Side-chain edits in a minibinder against a DUF3768 domain-containing protein

The target, a DUF3768 domain-containing protein, has the sequence: MSNTSSYPSSDRLQRERTERVAHLNDEVRRGNDPRARILFTRGVVDLLAESETTETARHARVAINQRLLMQQIVGAAIEPGDDPYGERDFGVVKFLDERIFWKIDSYAADGTFSFGSDAPWDASATTRVLTILLPSEY

The starting design, an 85-residue minibinder, has the sequence: MISLNVEGYEIKSARLTLNPDTGRPILHLRLRRLDGDDDDGDIIEVVEGPPVPRSRLDPDNIDELAERQAAYFRRFLRHAAEAQR

Here is the predicted structure of the unmutated complex.
């Protein structure tokens, strides 16, 4: 190494911001972000209804399974290959013998759900969306 | 630039475009299975990346967008290959 980095380095700031983003993403999964939106795709909802045939039974089954699935998403480890930037914004769980993806997108806090946040490490500048989807829907 | 590591497939082409409705980066890949017959067709995969800040949609950020898009594509390929087993 022939060069001496500036002290303190911009690398430290970036790592701190990355871990802040990862922490905020963890809080979304834990249900601790009141501004976050949690979405289950149609494919996931259909899976969670299992074999129920009436609307009342299907709705009840889905509600139970949504809660169980969220508990598993909170508790699951994220494989290193799924998290190359350390932001903990994607993972895979196995539920009802199916692989289910979850991902978190960080949008600007402007209500449009279009462009990303300029400061994803700043909770007040960011609206996070946790989407739970099947691999075929990715 | 990040090298795309795709097990079991040859990458025939790769292009980065923007979603016209959202501005999100889209990686378009043409893939060929390494263990398939010569008559097997190419597989076309389209992977949409994460939302991008409006302030970063300019030519100065293309390399960063490509790097992050490749990371998202790598995630897709890992799990798509497993689903085919």
């Amino acid at each position: 190494m022939s060069n001496t980095s500036s002290y303190p380095s911009s690398d430290r700031l970036q790592r701190e911001r990355t871990e802040r983003v990862a922490h905020l993403n963890d809080e979304v999964r834990r249900g601790n972000d009141p501004r976050a939106r949690i979405l289950f795709t149609r494919g996931v909802v259909d899976l969670l209804a299992e074999s129920e045939t009436t609307e009342t039974a299907r709705h009840a089954r889905v509600a139970i399974n949504q809660r169980l699935l969220m508990q598993q998403i909170v508790g699951a480890a994220i494989e290193p290959g799924d998290d190359p930037y350390g932001e903990r914004d994607f993972g895979v769980v196995k539920f009802l013998d199916e692989r289910i993806f979850w991902k978190i997108d960080s949008y600007a806090a402007d209500g449009t759900f279009s462009f990303g946040s300029d400061a994803p490490w700043d909770a007040s500048a960011t609206t996070r969306v946790l989407t739970i989807l099947l691999p075929s829907e990715y | 630039m990040i090298s795309l590591n795709v097990e079991g497939y040859e990458i025939k082409s790769a292009r980065l475009t923007l979603n016209p409705d959202t501005g999100r980066p889209i990686l378009h890949l043409r893939l060929r299975r390494l263990d398939g017959d010569d008559d097997d067709g190419d597989i076309i995969e389209v992977v949409e990346g994460p939302p991008v800040p409006r302030s970063r949609l300019d030519p100065d950020n293309i390399d960063e967008l490509a790097e992050r898009q490749a990371a998202y594509f790598r995630r897709f390929l890992r799990h798509a290959a497993e689903a085919q087993r």

The site combines acidic target residues (Glu79, Asp82, Glu87, Asp89) with aromatic ones (Tyr85, Phe90, Phe101, Tyr138), and the binder's helix lies across them. A binder loop meets the target's Asp105, Tyr107 and loop residues Phe115 to Asp118. Every structure and binding outcome here is computed, and none is measured. Each variant edits the best design so far and is compared with it; edits carry forward only where stated.

The first variant combines p.Pro51Leu, p.Ser55Asn and p.Arg78Asn. In the binder, Pro51 rests on target Asp105, Tyr107 and Gly116, Ser55 hydrogen-bonds to target Asp118, and Arg78 forms salt bridges with target Glu79 and Asp82. The variant is predicted to bind far worse and has no reliable placement on the target. Lost loop rigidity and lost charge pairing may both contribute.

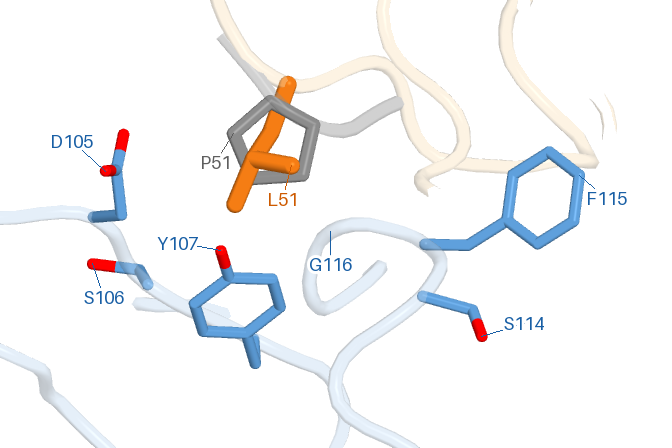
The p.Pro51Leu edit, old side chain gray and new orange, appears with target residues including Asp105, Tyr107 and Gly116 in blue. Throughout, dashed lines are the polar contacts of just the one model drawn; only those that persist from model to model count as bonds in the text.

Next come p.Glu48Pro and p.Val52Ile. Binder Glu48 has no persistent contact, and Val52 shares a backbone hydrogen bond with target Gly116. By the score the pair is far superior, and both edits are kept. Pro48 lies against target Tyr138, Ile52 retains the backbone bond, and binder Arg24 moves from target Lys103, Asp105 and Tyr107 to Ser114. A stiffer loop or less negative charge near an acidic site could explain the gain, though neither edit is isolated.

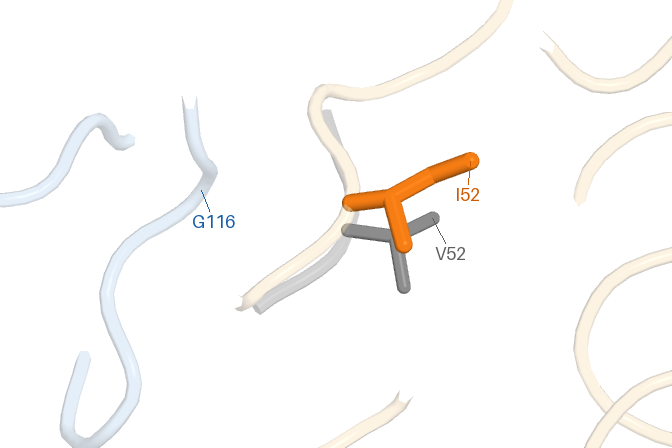
The p.Val52Ile edit is shown beside target Gly116.

The edits p.Tyr72Leu and p.Phe76Tyr alter two helix residues touching target Tyr138. Tyr72 also hydrogen-bonds to target Lys103 and Asp105, and Phe76 meets target Phe101. The change is computed to be unfavorable. Leu72 touches only target Tyr85, while Tyr76 keeps its neighbors and adds target Phe90. The likelier cost is at position 72, where leucine offers neither a ring nor a hydroxyl.

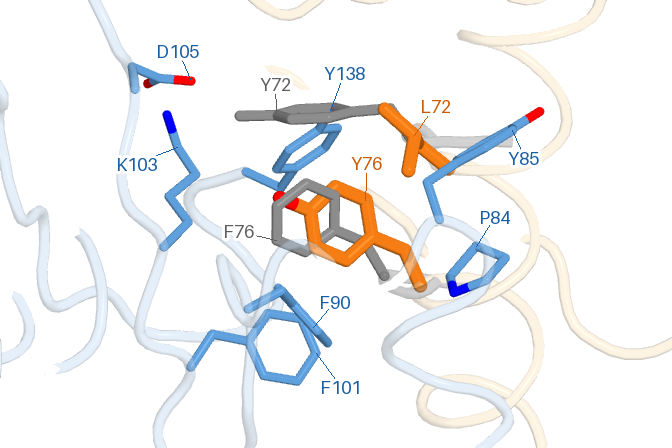
Target Tyr85, Phe101, Lys103 and Tyr138 accompany p.Tyr72Leu and p.Phe76Tyr.

Another variant joins p.Gly49Gln and p.Ala71Arg with p.Phe76Tyr. Gly49 lacks a stable partner, Ala71 touches target Tyr85, and Phe76 contacts target Phe101 and Tyr138. It is predicted to bind better and becomes the best design so far. Gln49 hydrogen-bonds to target Lys103 and lies against Tyr138, while Arg71 and Tyr76 keep their predecessors' partners. Binder Tyr72 now sits on target Pro84 and Tyr85. Glutamine's added reach plausibly helps, but the three edits share the result.

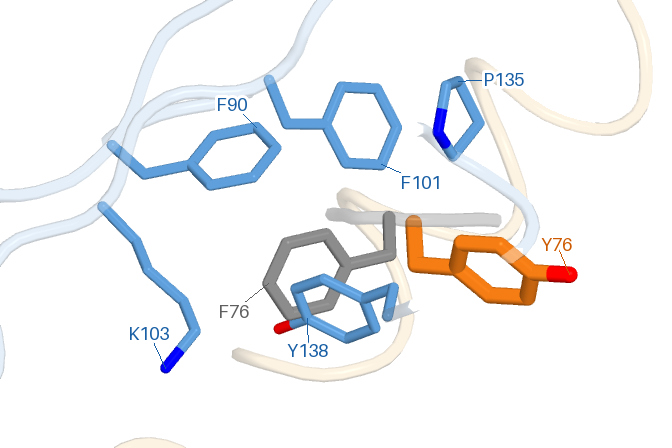
The p.Phe76Tyr edit appears among target Phe90, Phe101 and Tyr138.

With p.Ile52Phe and p.Arg68Lys, the residues replaced are the backbone partner of target Gly116 and an arginine that touches target Tyr85 and pairs with Glu87. This variant is far inferior by the score. The backbone bond survives, but Lys68 retains only the Tyr85 contact, and binder Tyr72 also loses a hydrogen bond to target Glu87. Lysine may be too short to replace arginine here, and the bulkier Phe52 may disturb the loop.

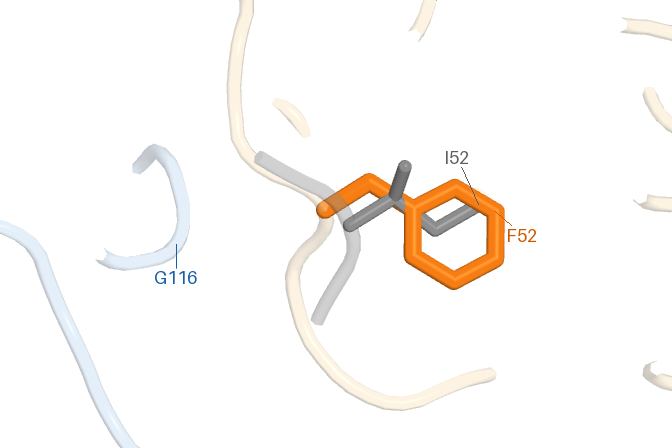
Target Gly116 is drawn with p.Ile52Phe.

The helix then receives p.Phe73Val, p.Arg75Phe and p.Arg78Lys. Phe73 touches target Tyr138; Arg75 bonds to the target's Asp82 backbone, lies on Phe90 and pairs with Asp89; Arg78 bridges target Glu79 and Asp82. Predicted binding is much worse. Val73 only grazes Tyr138, and Phe75 gains nonpolar contacts but forfeits the polar ones, whereas Lys78 keeps both bridges. Extra packing apparently does not repay these losses.

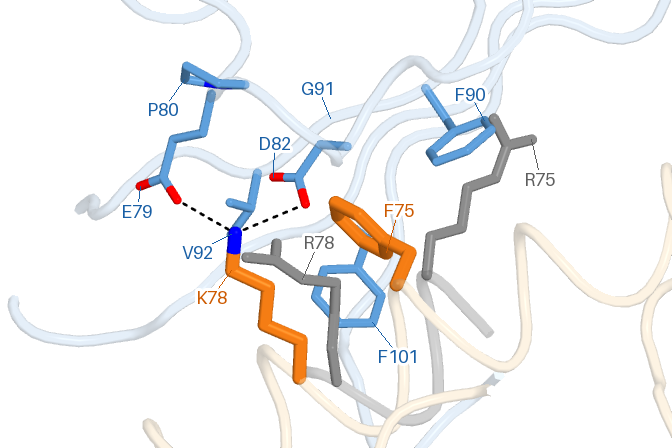
The edits p.Arg75Phe and p.Arg78Lys face target Glu79, Asp82, Phe90 and Phe101.

The next set is p.Pro20Glu, p.Tyr72Arg and p.Tyr76Phe. Pro20 has no lasting contact, Tyr72 rests on target Pro84 and Tyr85 and bonds to Glu87, and Tyr76 meets target Phe101 and Tyr138. The set is computed to be strongly unfavorable. Arg72 pairs with Glu87 but leaves Pro84, Phe76 keeps its partners, and Glu20 finds none. These modest changes do not explain so large a drop.

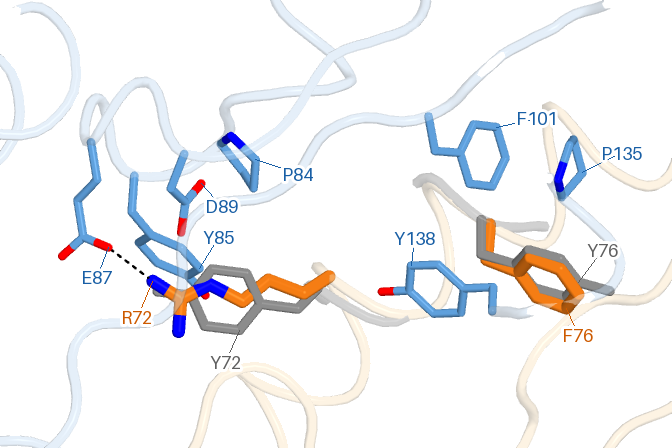
Target Pro84, Tyr85, Glu87, Phe101 and Tyr138 surround p.Tyr72Arg and p.Tyr76Phe.

In p.Gln49Leu, p.Ile52Val and p.Tyr76Phe, the old residues contact target Lys103 and Tyr138, the Gly116 backbone, and Phe101 and Tyr138, respectively. The variant is predicted to bind far worse. Val52 keeps the backbone bond, but neither Leu49 nor Phe76 holds a stable contact. Leucine cannot hydrogen-bond to Lys103 through its side chain, which may loosen this region.

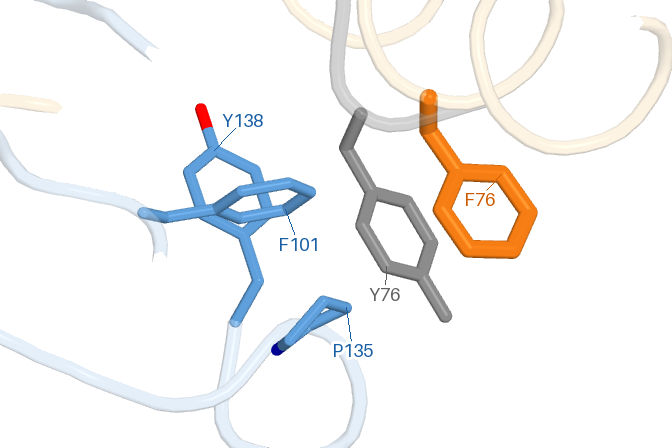
The p.Tyr76Phe edit is drawn with target Phe101, Pro135 and Tyr138.

A further variant carries p.Val6Ala, p.Tyr72Gly and p.Glu82Asp. Binder Val6 has no regular partner, Tyr72 engages target Pro84, Tyr85 and Glu87, and binder Glu82 grazes target Arg99. The result is markedly inferior by the score. Gly72 merely brushes target Tyr138, and binder Arg68 loses its salt bridge; contacts at the other edited positions are unchanged. Removing the ring and placing flexible glycine in a helix are the probable costs.

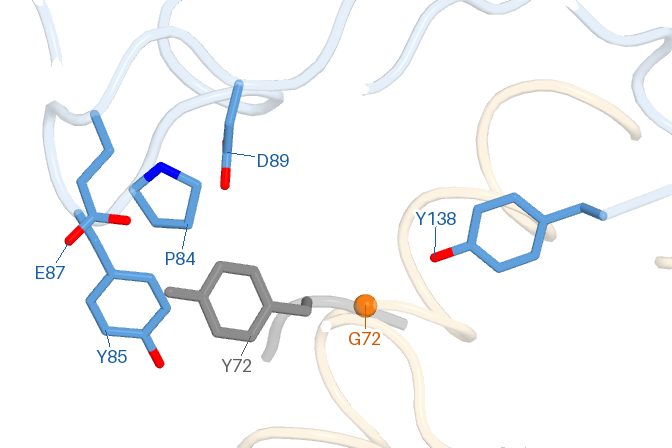
Target Pro84, Tyr85, Glu87 and Tyr138 frame p.Tyr72Gly.

The edits p.Gln49Asp, p.Pro51Ile and p.His79Glu follow. Gln49 bonds to target Lys103, Pro51 rests on target Asp105, Tyr107 and Gly116, and His79 bonds to target Asp82 and Arg99 amid Phe90, Val92 and Phe101. Together they are computed to be highly unfavorable. Asp49 pairs with Lys103 but approaches the like-charged Asp105, and Ile51 trades target Asp105 for Phe115. Binder Glu79 pairs with Arg99 but loses target Asp82, Phe90 and Val92. Repulsion and lost packing seem to outweigh the new salt bridges.

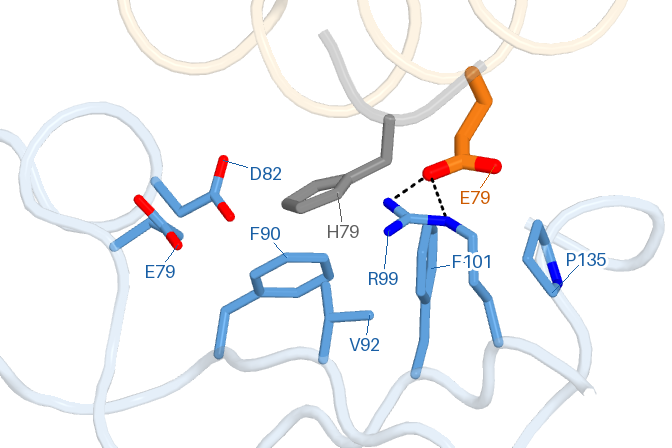
The p.His79Glu edit sits among target Asp82, Phe90, Val92, Arg99 and Phe101.

The pair p.Tyr72Arg and p.Arg78Tyr replaces the ring on target Pro84, Tyr85 and Glu87 and the arginine bridging target Glu79 and Asp82. It is predicted to bind worse. Arg72 pairs with Glu87 as binder Arg68 loses that bridge, and Tyr78 finds no stable partner. A neutral ring probably suits the two acids less well than a cation.

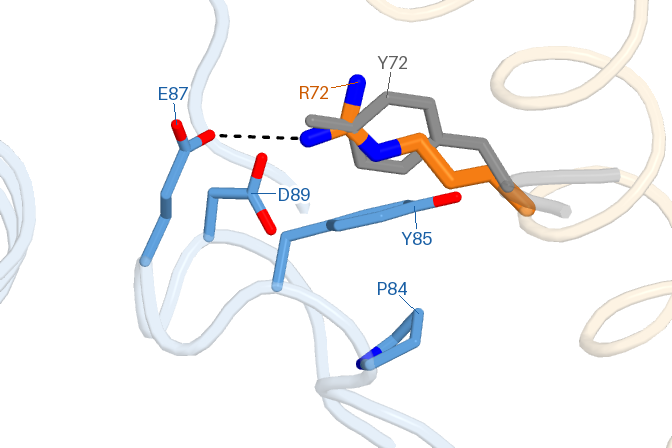
Target Pro84, Tyr85, Glu87 and Asp89 are shown with p.Tyr72Arg.

Both p.Arg68Tyr and p.Arg71Met remove arginines lying on target Tyr85, the first also paired with Glu87. By the score, the variant is far inferior. Both replacements still touch Tyr85, and Met71 adds target Pro84, but the salt bridge is gone. Positive charge near Glu87 appears to matter.

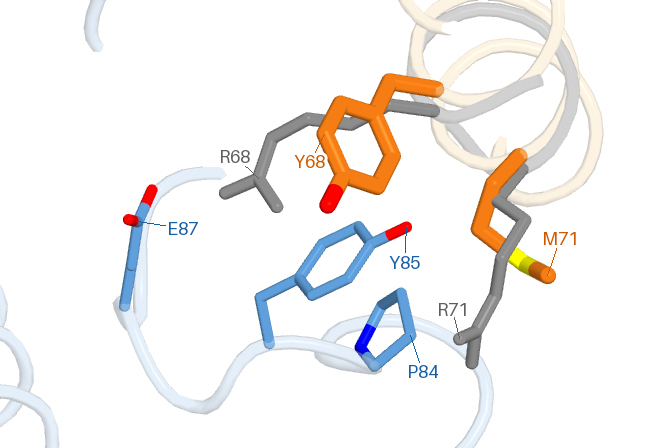
The edits p.Arg68Tyr and p.Arg71Met appear beside target Pro84, Tyr85 and Glu87.

In p.Arg71Lys and p.Ala83Ser, the arginine touches target Tyr85 and the alanine skims target Arg99. Predicted binding is essentially unchanged, and the edits are not kept. Lys71 contacts target Pro84 and Tyr85, while Ser83 stays marginal. Either long cationic side chain seems adequate at position 71.

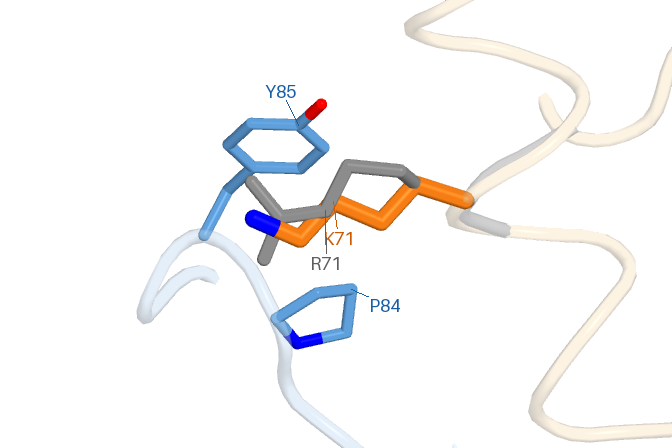
Target Pro84 and Tyr85 accompany p.Arg71Lys.

The combination p.Pro51Tyr, p.Ile52Met and p.Arg75Leu alters the loop on target Asp105, Tyr107 and Gly116 and the helix contact with target Asp82, Asp89 and Phe90. It is computed to be very unfavorable. No dependable complex emerges, so new contacts cannot be assigned; disturbing loop and helix together may be responsible.

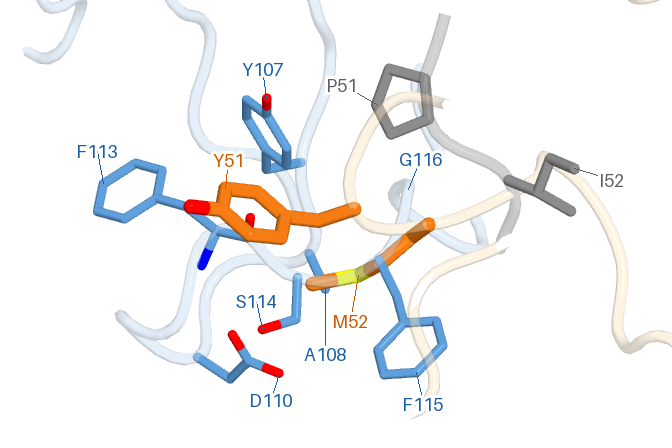
The edits p.Pro51Tyr and p.Ile52Met are overlaid on the earlier design's pose near target Tyr107, Phe115 and Gly116.

Next are p.Gly23Val, p.Pro51Lys and p.Arg71Asp. Gly23 brushes target Phe115, Pro51 meets target Asp105, Tyr107 and Gly116, and Arg71 lies on target Tyr85. The variant is predicted to bind much worse. Val23 remains peripheral, Lys51 leaves Gly116, Asp71 adds a hydrogen bond to Tyr85, and binder Gln49 loses its contacts. Proline may hold the loop in shape, and aspartate may be unwelcome near an acidic surface.

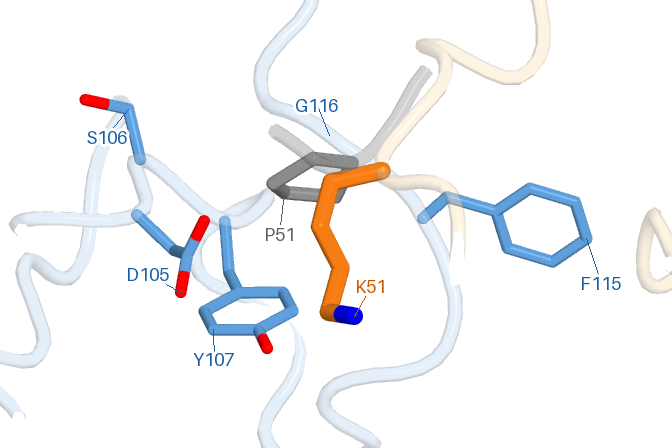
Target Asp105, Tyr107 and Gly116 are drawn around p.Pro51Lys.

For p.Ser55Lys and p.Arg85Trp, the serine hydrogen-bonds to target Asp118, and the binder's terminal arginine has no consistent contact. The variant is about equal by the score and is not carried forward. Lys55 touches Asp118 and makes a backbone hydrogen bond with it, while Trp85 stays unengaged. Retaining that partner probably explains the tolerance.

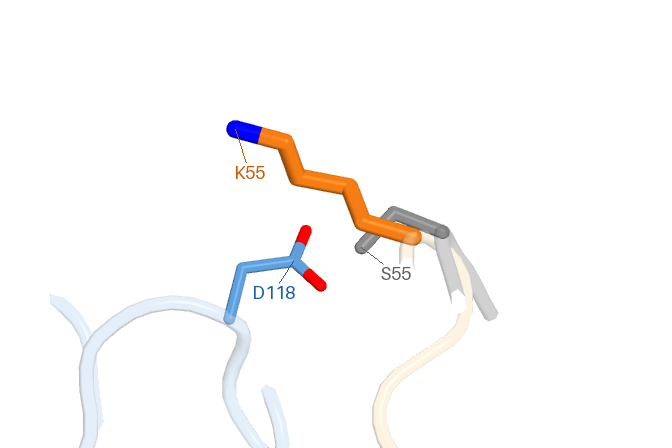
The p.Ser55Lys edit is shown with target Asp118.

The edits p.Arg71Glu and p.Tyr72Arg change two neighbors of target Tyr85, the tyrosine also engaging Pro84 and Glu87. They are computed to be unfavorable. Glu71 scarcely reaches the target, and Arg72 pairs with Glu87 while binder Arg68 loses its bridge. The charge pair thus seems merely relocated, at the expense of packing.

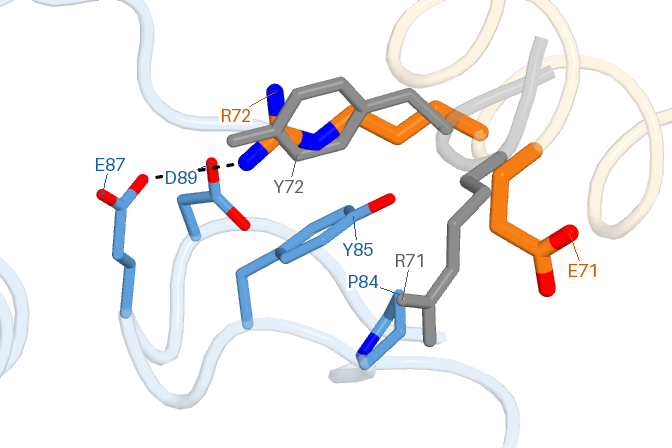
Target Pro84, Tyr85 and Glu87 appear with p.Arg71Glu and p.Tyr72Arg.

Another variant applies p.Pro51His, p.Arg71His and p.Arg75Leu. The proline rests on target Asp105, Tyr107 and Gly116, Arg71 on target Tyr85, and Arg75 engages target Asp82, Asp89 and Phe90. It is greatly inferior by the score. His51 loses Gly116, His71 adds target Pro84, Leu75 only touches Asp82, and binder Gln49 again disengages. Altered loop shape and the missing Asp89 bridge are plausible causes.

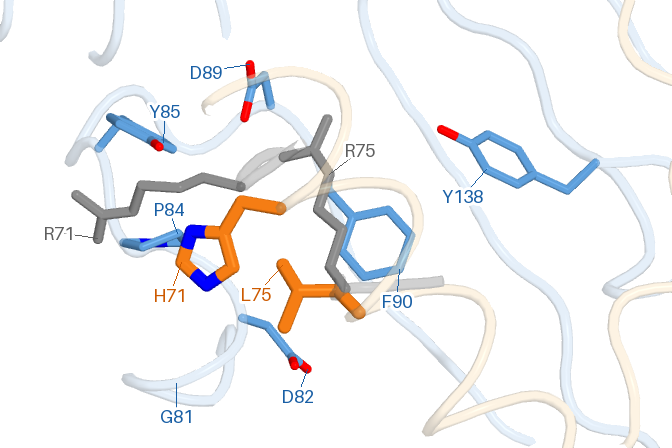
The edits p.Arg71His and p.Arg75Leu are drawn with target Asp82, Pro84, Tyr85 and Asp89.

With p.Ile52Thr, p.Ser55Arg and p.His79Tyr, the old residues bond to target Gly116, Asp118, and Asp82 and Arg99, respectively. Binding is predicted to be far worse, and the binder's position is too uncertain to read contacts. Tyrosine may overfill the histidine's space, but the loop edits could also contribute.

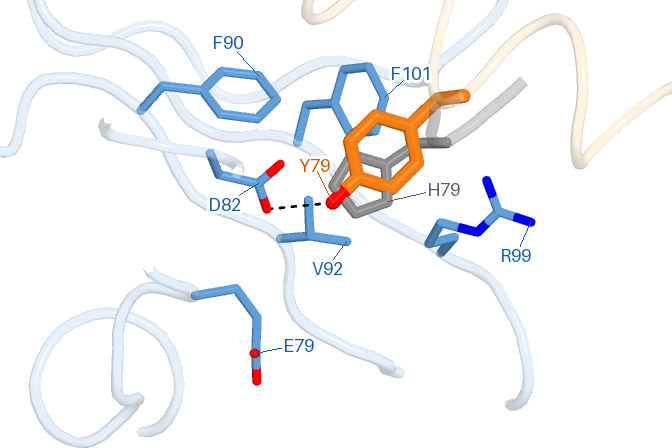
Target Asp82, Phe90, Val92, Arg99 and Phe101 surround p.His79Tyr.

The best design overall is the fourth variant, carrying p.Glu48Pro, p.Gly49Gln, p.Val52Ile, p.Ala71Arg and p.Phe76Tyr. It is predicted to bind far better than the start, with a confidently modelled interface. Its sequence is: MISLNVEGYEIKSARLTLNPDTGRPILHLRLRRLDGDDDDGDIIEVVPQPPIPRSRLDPDNIDELAERQARYFRRYLRHAAEAQR

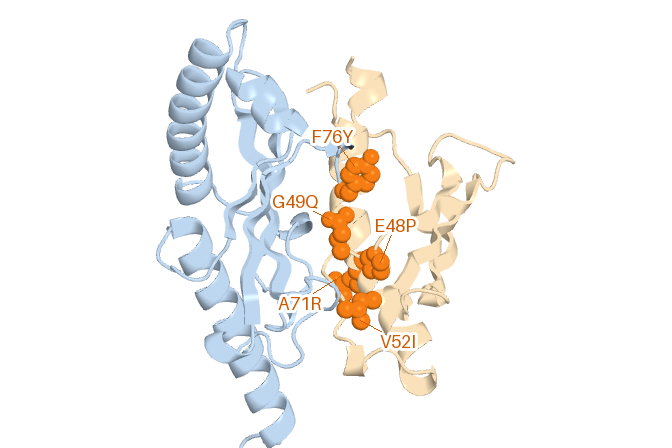
The whole complex shows the target in pale blue, the binder in pale orange, and side chains differing from the start as orange spheres.

Because the edits come in groups, preferences at single positions remain inferences. On the binder's helix, the predictions favor arginines at 68, 75 and 78 facing target Glu87, Asp89, and Glu79 and Asp82, respectively, with arginine or lysine at 71. They also favor tyrosine at 72 on target Pro84 and Tyr85, aromatic rings at 73 and 76 by target Tyr138, and histidine at 79, which combines hydrogen bonding with packing.

In the binder's loop, they favor proline at 48 and 51, neutral glutamine at 49 for target Lys103, and isoleucine at 52 with its backbone bonded to target Gly116; position 55 accepts serine or lysine. They disfavor variants that add acidic side chains at this interface, replace Pro51, Tyr72 or His79, or exchange salt-bridging arginines for uncharged residues.